The binder, an antibody Fv, covers a mostly helical, charge-rich patch and the neighbouring loops on a HigA-family addiction module antidote protein from Verrucomicrobiae.

Target: MNLKTNPAAGLIHDELEARGIAASRAAEGMHIPRSRLSDIFGGRKGVSVDTALRIERYLGISASLLMRLQADFDLSKATREKGAELKRTIKPLTV

Starting design: VH: EVQLQQSGAEIVRSGASVKLSCAASGFTSDRLYIHWVKQRPEQGLEWIGWILTFNGQTAYAPKFQGKATMTADTSSNTAYLQLSRLTSEDTAVYFCNGRMVIGGGKLIDYWGQGTTLTVSS VL: DVLMTQTPLSLPVSLGDQASISCRSSQSLLDDEGNTFLEWYLQKPGQSPKLLIYKASNRYSGVPDRFSGSGSGTDFTLKISRVEAEDLGVYYCFQTFDGPFTFGGGTKLEIK

A model of the two together, with the target as the first chain:
């Protein structure tokens, strides 16, 4: 899996666009700092469990789905950054 | 294939109510927003509101609050527009517009064929 | 509410002409991410509207490249480089930046 951008952030952004809701108004409605959504969309922060639960309440997007998408991104990024080193230094278990 | 099939033309007496339908098929996601749009004879387009078919959440233009009620049946993926206390001002074509935002802001946009409503006195 | 003002109301053309339609919003349609929530629709007589342009400049699938959208903030333009008979009808701009979503009043593209 090769994820260049965070699919959880993309889904949240797409749903706000579909509703015609500015990120700052959405942050107000979710009772989070206005910068949190811009940081998520800008790739500076991931989606935390707390934020996912607030988004689920506000937009009806499954928090479980958001957390799976976030995990896929984290794994993709870690694989790009560490994969070759881990493959070189850690051998698969044999009997 | 993607389709939005709207219910047939209606002629309804002033003061009554009517319920129009928009059946969606062929969409690959449950995040379908159905927008309703009004067009009076020889006039422009007016946005009524949207309903998210997945969970029934709505937003209405203020002009249509109290006039329009949007509902959805998730099992049949059908949206409904109910118009109450009809007057001659409600005589129009009503379109449903299916919208999705995917893949980092790409828009998917399909329209039903429109339903003509005539309010008789 | 965001007011959308289109000019001209009617645009008579000859086939093959370049056409230019203007839309102005009462507030900026630009978000913090640099996206502009302005769409253009064509409605031919007796038909449903059809999407031409979204996010001010992106052509929708299947839309010919003679259609182009430009602008950001509050001033937007739809251009048709060579008008064909199938392009005749009423053009609407539409904003999805702030609810309630609003259409412009329409511009009728018609033969001189």
């Amino acid at each position: 899996m090769n994820l260049k951008t965070n699919p959880a952030a993309g889904l949240i952004h797409d749903e706000l666009e579909a509703r015609g809701i500015a990120a700052s108004r959405a942050a107000e409605g979710m009772h989070i700092p206005r910068s949190r959504l811009s940081d998520i969309f800008g790739g500076r922060k991931g989606v935390s469990v707390d934020t996912a639960l607030r988004i689920e309440r506000y937009l009806g997007i499954s928090a479980s789905l958001l957390m799976r998408l976030q995990a896929d991104f984290d794994l993709s990024k870690a694989t790009r950054e560490k994969g070759a080193e881990l493959k070189r230094t850690i051998k698969p278990l044999t009997v | 294939e993607v389709q939005l099939q709207q219910s047939g033309a209606e002629i309804v007496r002033s003061g009554a109510s009517v319920k129009l339908s928009c059946a969606a098929s062929g969409f690959t996601s449950d995040r379908l927003y159905i927008h309703w749009v009004k067009q009076r004879p020889e006039q422009g387009l007016e946005w009524i509101g949207w309903i998210l078919t997945f969970n029934g959440q709505t937003a209405y233009a203020p002009k249509f609050q109290g006039k329009a009620t949007m509902t959805a049946d998730t099992s049949s993926n059908t949206a409904y527009l109910q118009l109450s206390r009809l007057t001659s001002e409600d005589t129009a074509v009503y379109f449903c517009n299916g919208r999705m935002v995917i893949g980092g802001g790409k828009l998917i946009d399909y329209w039903g064929q429109g339903t003509t409503l005539t309010v008789s006195s | 509410d965001v007011l959308m003002t289109q000019t001209p109301l009617s645009l008579p053309v000859s086939l093959g002409d370049q056409a230019s339609i203007s839309c102005r919003s009462s507030q900026s349609l630009l978000d913090d991410e640099g996206n502009t929530f302005l769409e253009w629709y064509l409605q031919k007589p007796g038909q449903s509207p059809k999407l031409l342009i979204y996010k001010a400049s992106n052509r929708y699938s299947g839309v010919p490249d003679r259609f182009s959208g430009s602008g950001s903030g509050t001033d937007f333009t739809l251009k048709i480089s060579r008008v064909e008979a199938e392009d005749l009808g009423v053009y609407y701009c539409f904003q999805t930046f702030d609810g309630p979503f609003t259409f412009g009043g329409g511009t009728k593209l018609e033969i001189k």

Every structure and outcome here is computed, by comparing predicted interfaces, and none is measured. Numbering runs sequentially along each chain. Binder residues are marked heavy or light, and unmarked numbered residues belong to the target. Each trial mutates the incumbent, the best design so far.

Problem. Light Phe97, in CDR-L3, grazes Gly20 and Ile21. Suppose we introduce Phe97Tyr. What happens to binding?

Solution. Predicted binding falls sharply, and the variant finds no reliable placement on the target. The extra hydroxyl may be hard to accommodate, but such faint contacts do not explain so large a loss.

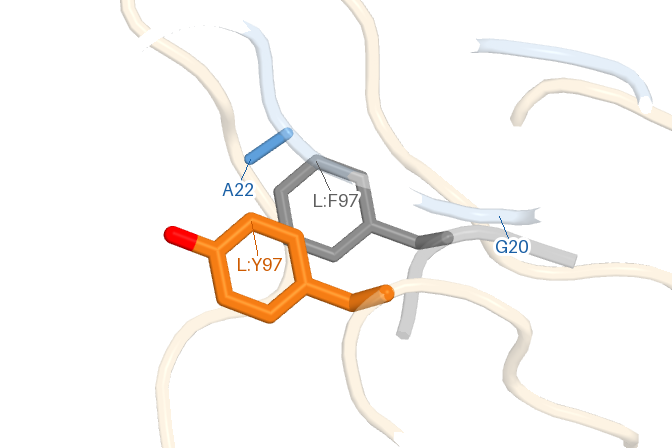
Light Phe97Tyr near Gly20 and Ala22, with the old side chain gray, the new one orange and target residues blue. Here and below, any dashes link polar atoms that lie close in one sampled model; a bond that most other predictions lack is treated as absent in the text.

Problem. Heavy Gly104, in CDR-H3, hydrogen-bonds to Asp14 through its backbone. Does Gly104Leu favour binding or disfavour it?

Solution. The prediction disfavours it. The leucine makes no lasting target contact, although light Phe97 now rests against Ala22. That gain apparently cannot pay for the lost hydrogen bond.

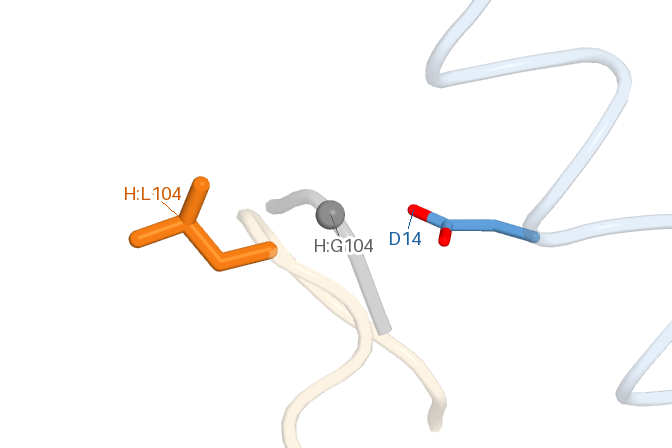
Heavy Gly104Leu with Asp14.

Problem. Heavy Arg31, in CDR-H1, forms a salt bridge with Glu15 but lies near the like charge of Arg19. Colleagues disagree over whether Arg31Gly binds more poorly than the incumbent. What is your opinion?

Solution. It is predicted to bind far more poorly, with no dependable pose. Glycine removes attraction and repulsion together and loosens the backbone, so the salt bridge is probably worth more than the repulsion costs.

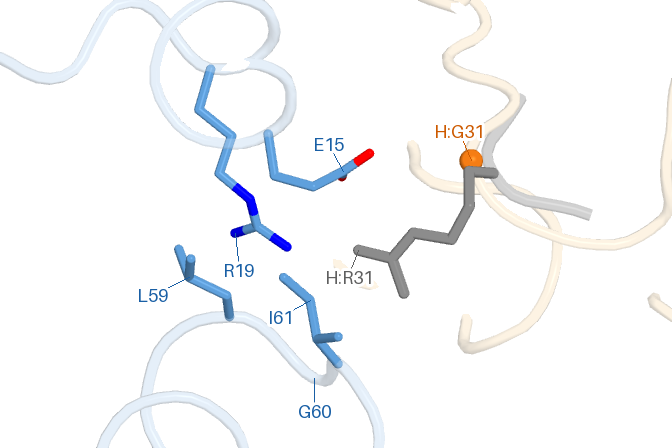
Heavy Arg31Gly laid onto the earlier design's pose, with Glu15, Arg19, Leu59, Gly60 and Ile61.

Problem. Heavy Tyr33, in CDR-H1, hydrogen-bonds to Glu15 and Arg19 and lies against both, as well as Ala18. With Tyr33Ile, would the binder hold on more firmly?

Solution. No, far less firmly in the prediction, and the complex becomes uncertain. Isoleucine is hydrophobic but has neither a flat ring nor a hydroxyl, so it probably cannot replace either the packing or the bonds.

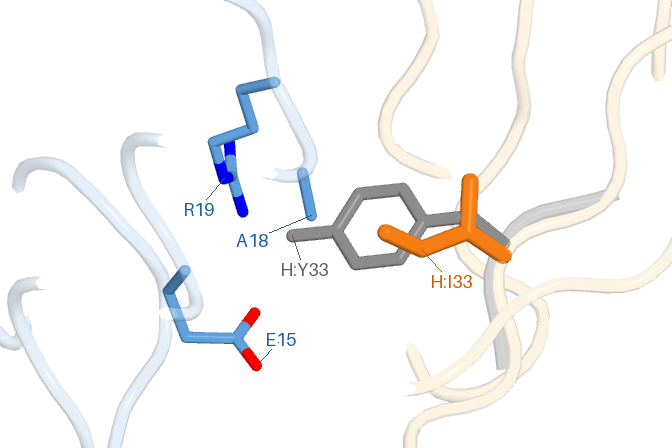
Heavy Tyr33Ile laid onto the earlier design's pose, with Glu15, Ala18 and Arg19.

Problem. Take the same heavy Tyr33, set against Glu15, Ala18 and Arg19. Would the binder bind better or worse after Tyr33Asp?

Solution. Much worse, by the computation, with no trustworthy pose. Aspartate could in principle pair with Arg19, but it is short, lacks the ring and may repel Glu15.

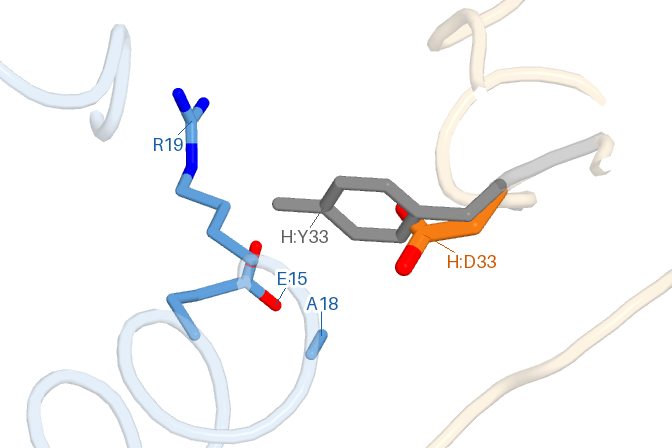
Heavy Tyr33Asp laid onto the earlier design's pose, with Glu15, Ala18 and Arg19.

Problem. Heavy Asn55, in CDR-H2, just brushes Gly60. How should Asn55Leu rank against the incumbent?

Solution. Far above it in predicted binding, so this becomes the incumbent. The leucine packs against Gly60, and heavy Gln57 gains a hydrogen bond to the Leu59 backbone. Heavy Arg31 escapes the charge of Arg19, leans on Leu11 and adds a salt bridge with Asp14. A glycine leaves its backbone exposed, and covering it with a nonpolar side chain seems to seat both heavy loops better.

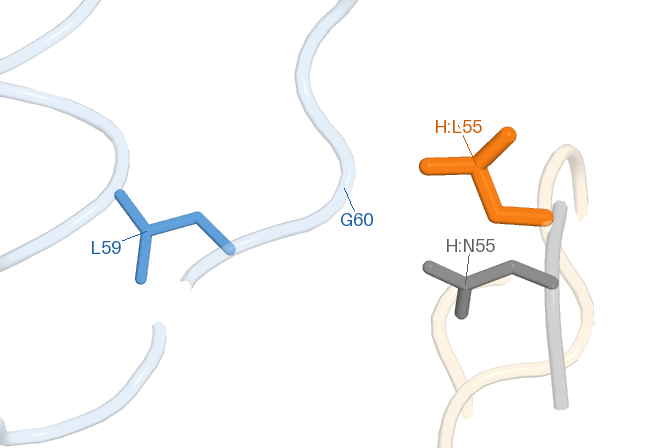
Heavy Asn55Leu with Leu59 and Gly60.

Problem. Light Gly99, in CDR-L3, makes only glancing contact with Gly20. What happens to binding if we introduce Gly99Leu?

Solution. Predicted binding increases, and the mutation is carried forward. The leucine only skims Arg19 and Gly20, but heavy Trp50, in CDR-H2, gains a hydrogen bond to the Arg19 backbone. The benefit may be indirect, through a stiffer loop or a better-positioned tryptophan.

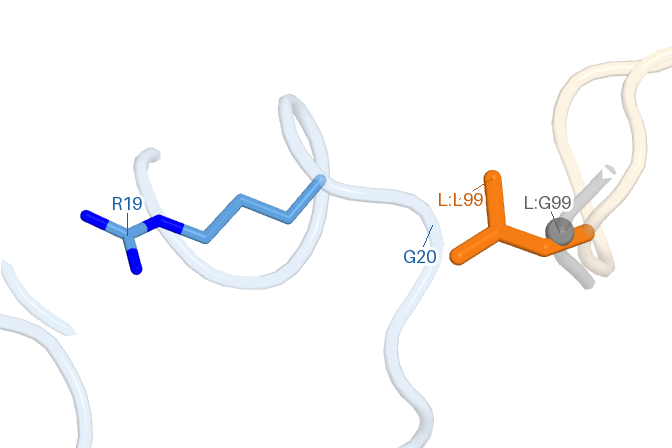
Light Gly99Leu with Arg19 and Gly20.

Problem. Light Lys55, in CDR-L2, forms a salt bridge with Glu17. Does Lys55Ser favour or disfavour binding?

Solution. The prediction strongly disfavours it and yields no settled pose. Serine is short and neutral, which probably leaves Glu17 without a countercharge.

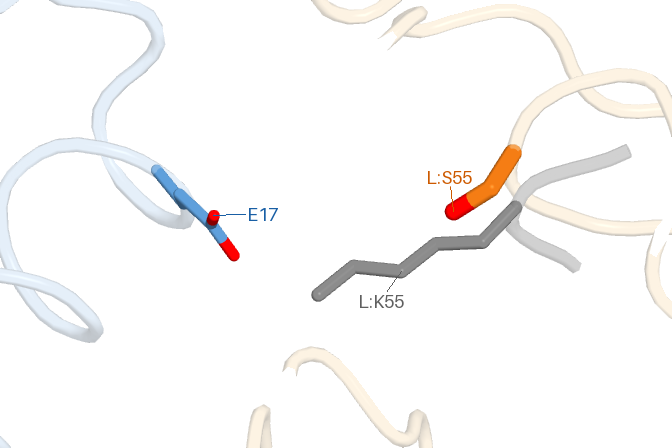
Light Lys55Ser with Glu17.

Problem. Heavy Tyr33 bonds to Glu15 and Arg19 and also covers Ala18. A colleague asks whether Tyr33Thr binds more poorly or more strongly than the incumbent. What would you say?

Solution. Far more poorly, the prediction says, and the placement is unreliable. Threonine keeps a hydroxyl but holds it close to the backbone. Together with isoleucine and aspartate, this suggests that the site needs tyrosine's reach and ring as well as its polar tip.

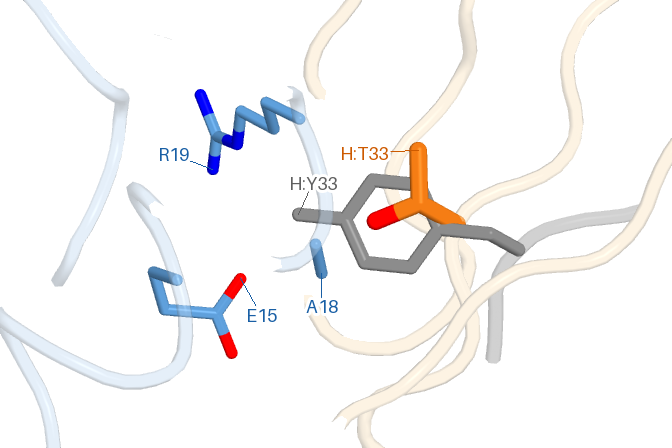
Heavy Tyr33Thr with Glu15, Ala18 and Arg19.

Problem. Light Asp98, in CDR-L3, pairs with Arg25 in the starting design but merely grazes Gly20 in the incumbent. Would Asp98Tyr give a firmer hold?

Solution. No, the predicted hold is much weaker. The tyrosine also just grazes Gly20, while heavy Val101 loses Glu17, and heavy Gly103 and Gly104 lose their backbone bonds to Asp14. The bulkier residue may shift the binder enough to unseat CDR-H3.

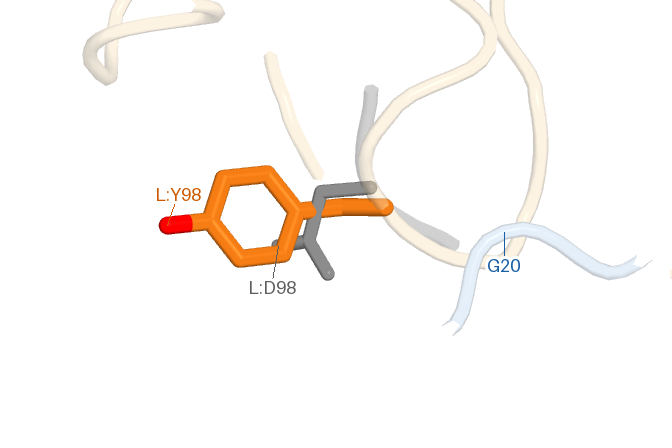
Light Asp98Tyr with Gly20.

Problem. Heavy Leu55 sits against Gly60. Would binding be better or worse after Leu55His?

Solution. Much worse, as modelled. Histidine hardly reaches Gly60. Heavy Arg31 gains packing against Glu15, but both it and heavy Gly104 lose their bonds to Asp14. Like the original asparagine, this polar side chain seems to cover the spot poorly.

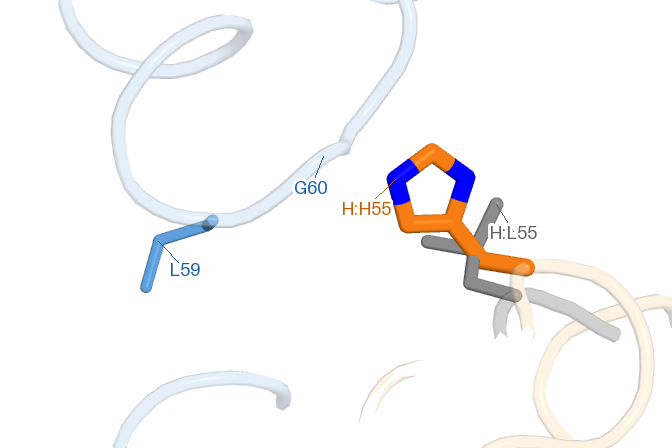
Heavy Leu55His with Leu59 and Gly60.

Problem. Heavy Gly104 offers Asp14 a backbone hydrogen bond. Where should Gly104Gln rank against the incumbent?

Solution. Below it in predicted binding. Glutamine keeps only a faint contact with Asp14. Like leucine here, it appears to cost the bond without finding a surface to rest on.

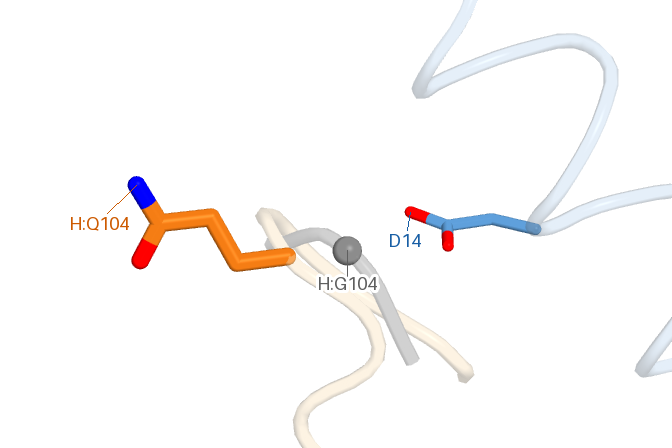
Heavy Gly104Gln with Asp14.

Problem. Heavy Gly105, next along CDR-H3, also bonds to Asp14 through its backbone. Suppose we introduce Gly105Leu. What happens to binding?

Solution. Predicted binding decreases. The leucine has no persistent target contact, and heavy Val101 comes away from Glu17. The loop may need glycine's small size or flexibility at this point.

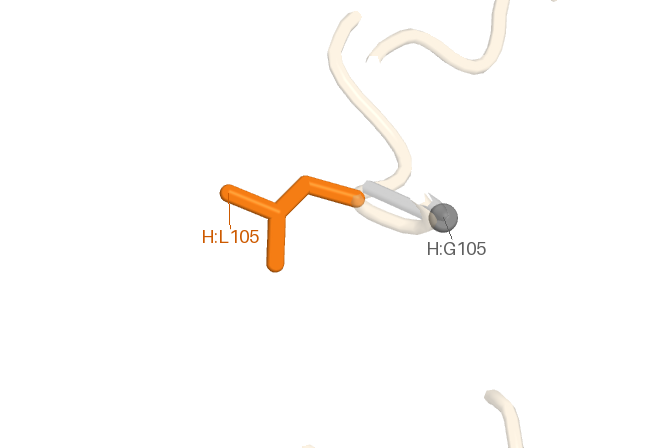
Heavy Gly105Leu, with the old binder laid onto the new pose and no target residue close enough to draw.

Problem. Consider again heavy Gly104 and its backbone bond to Asp14. Does Gly104Tyr favour or disfavour binding?

Solution. The prediction favours it, and the variant becomes the incumbent. Tyrosine keeps the backbone bond and packs against Ala9, Gly10 and His13. So the position can take a side chain. A flat ring probably fits this face of the helix in a way that leucine and glutamine do not.

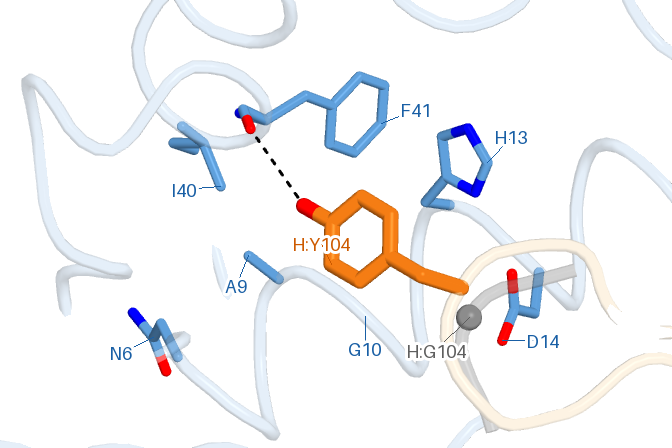
Heavy Gly104Tyr with Asn6, Ala9, Gly10, His13, Asp14, Ile40 and Phe41.

Problem. Heavy Val101, in CDR-H3, nestles against Asp14, Glu17 and Ala18. Colleagues are split on whether Val101Thr binds more poorly than the incumbent. Which side do you take?

Solution. It is predicted to bind far more poorly. Threonine retains only Asp14. Heavy Arg31 and Gly103 lose their bonds to Asp14, and heavy Tyr104 leaves Ala9, although light Glu33 gains packing against Phe41. The two side chains are similar in shape, so the likely cause is a hydroxyl placed where a methyl meets nonpolar atoms.

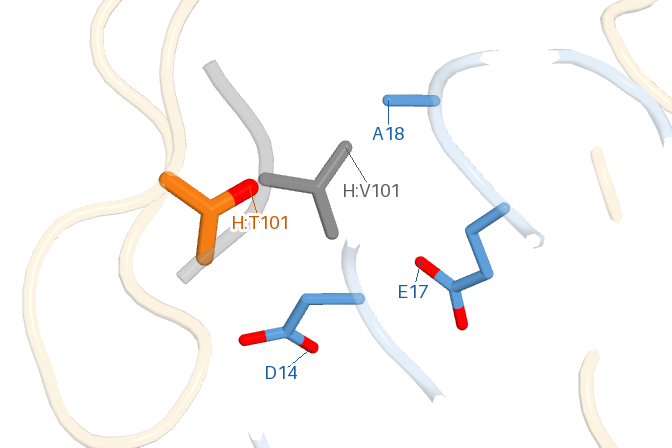
Heavy Val101Thr with Asp14, Glu17 and Ala18.

The best design overall carries heavy Asn55Leu, light Gly99Leu and heavy Gly104Tyr. Its modelled interface is confident, and its predicted binding is far better than that of the start.

Final design: VH: EVQLQQSGAEIVRSGASVKLSCAASGFTSDRLYIHWVKQRPEQGLEWIGWILTFLGQTAYAPKFQGKATMTADTSSNTAYLQLSRLTSEDTAVYFCNGRMVIGYGKLIDYWGQGTTLTVSS VL: DVLMTQTPLSLPVSLGDQASISCRSSQSLLDDEGNTFLEWYLQKPGQSPKLLIYKASNRYSGVPDRFSGSGSGTDFTLKISRVEAEDLGVYYCFQTFDLPFTFGGGTKLEIK

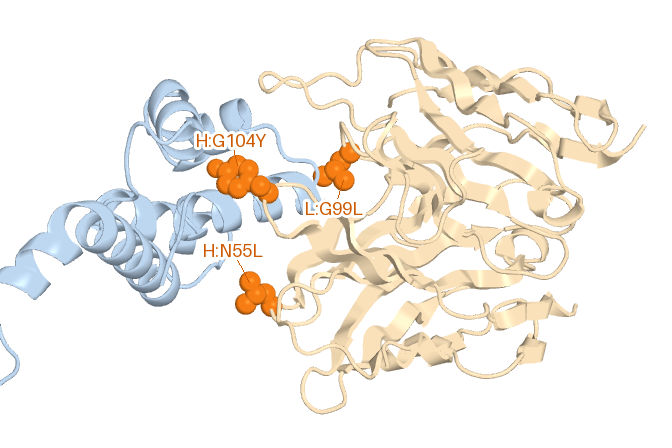
The final complex, with the target pale blue, the binder pale orange and side chains that differ from the start as orange spheres.

What does this target want from a binder? The predictions favour positive partners for its acidic helix: heavy Arg31 for Asp14 and Glu15, and light Lys55 for Glu17. They favour a tyrosine at heavy 33 spanning Glu15 and Arg19, with heavy Trp50 and Gln57 also holding Arg19, though neither of those is mutated here. In CDR-H3, they favour nonpolar heavy Val101 against the helix, a ring at heavy 104 and glycine at heavy 105, with the backbone of heavy 103 to 105 bonded to Asp14. Leucine suits heavy 55, over Gly60, and light 99, near Gly20.

The predictions argue against removing either positive charge, shortening heavy Tyr33, putting polar groups at heavy 55 or 101, and adding side chains that pull CDR-H3 off Asp14. They also disfavour tyrosine at light 97 or 98, where even residues that scarcely meet the target can be costly to change.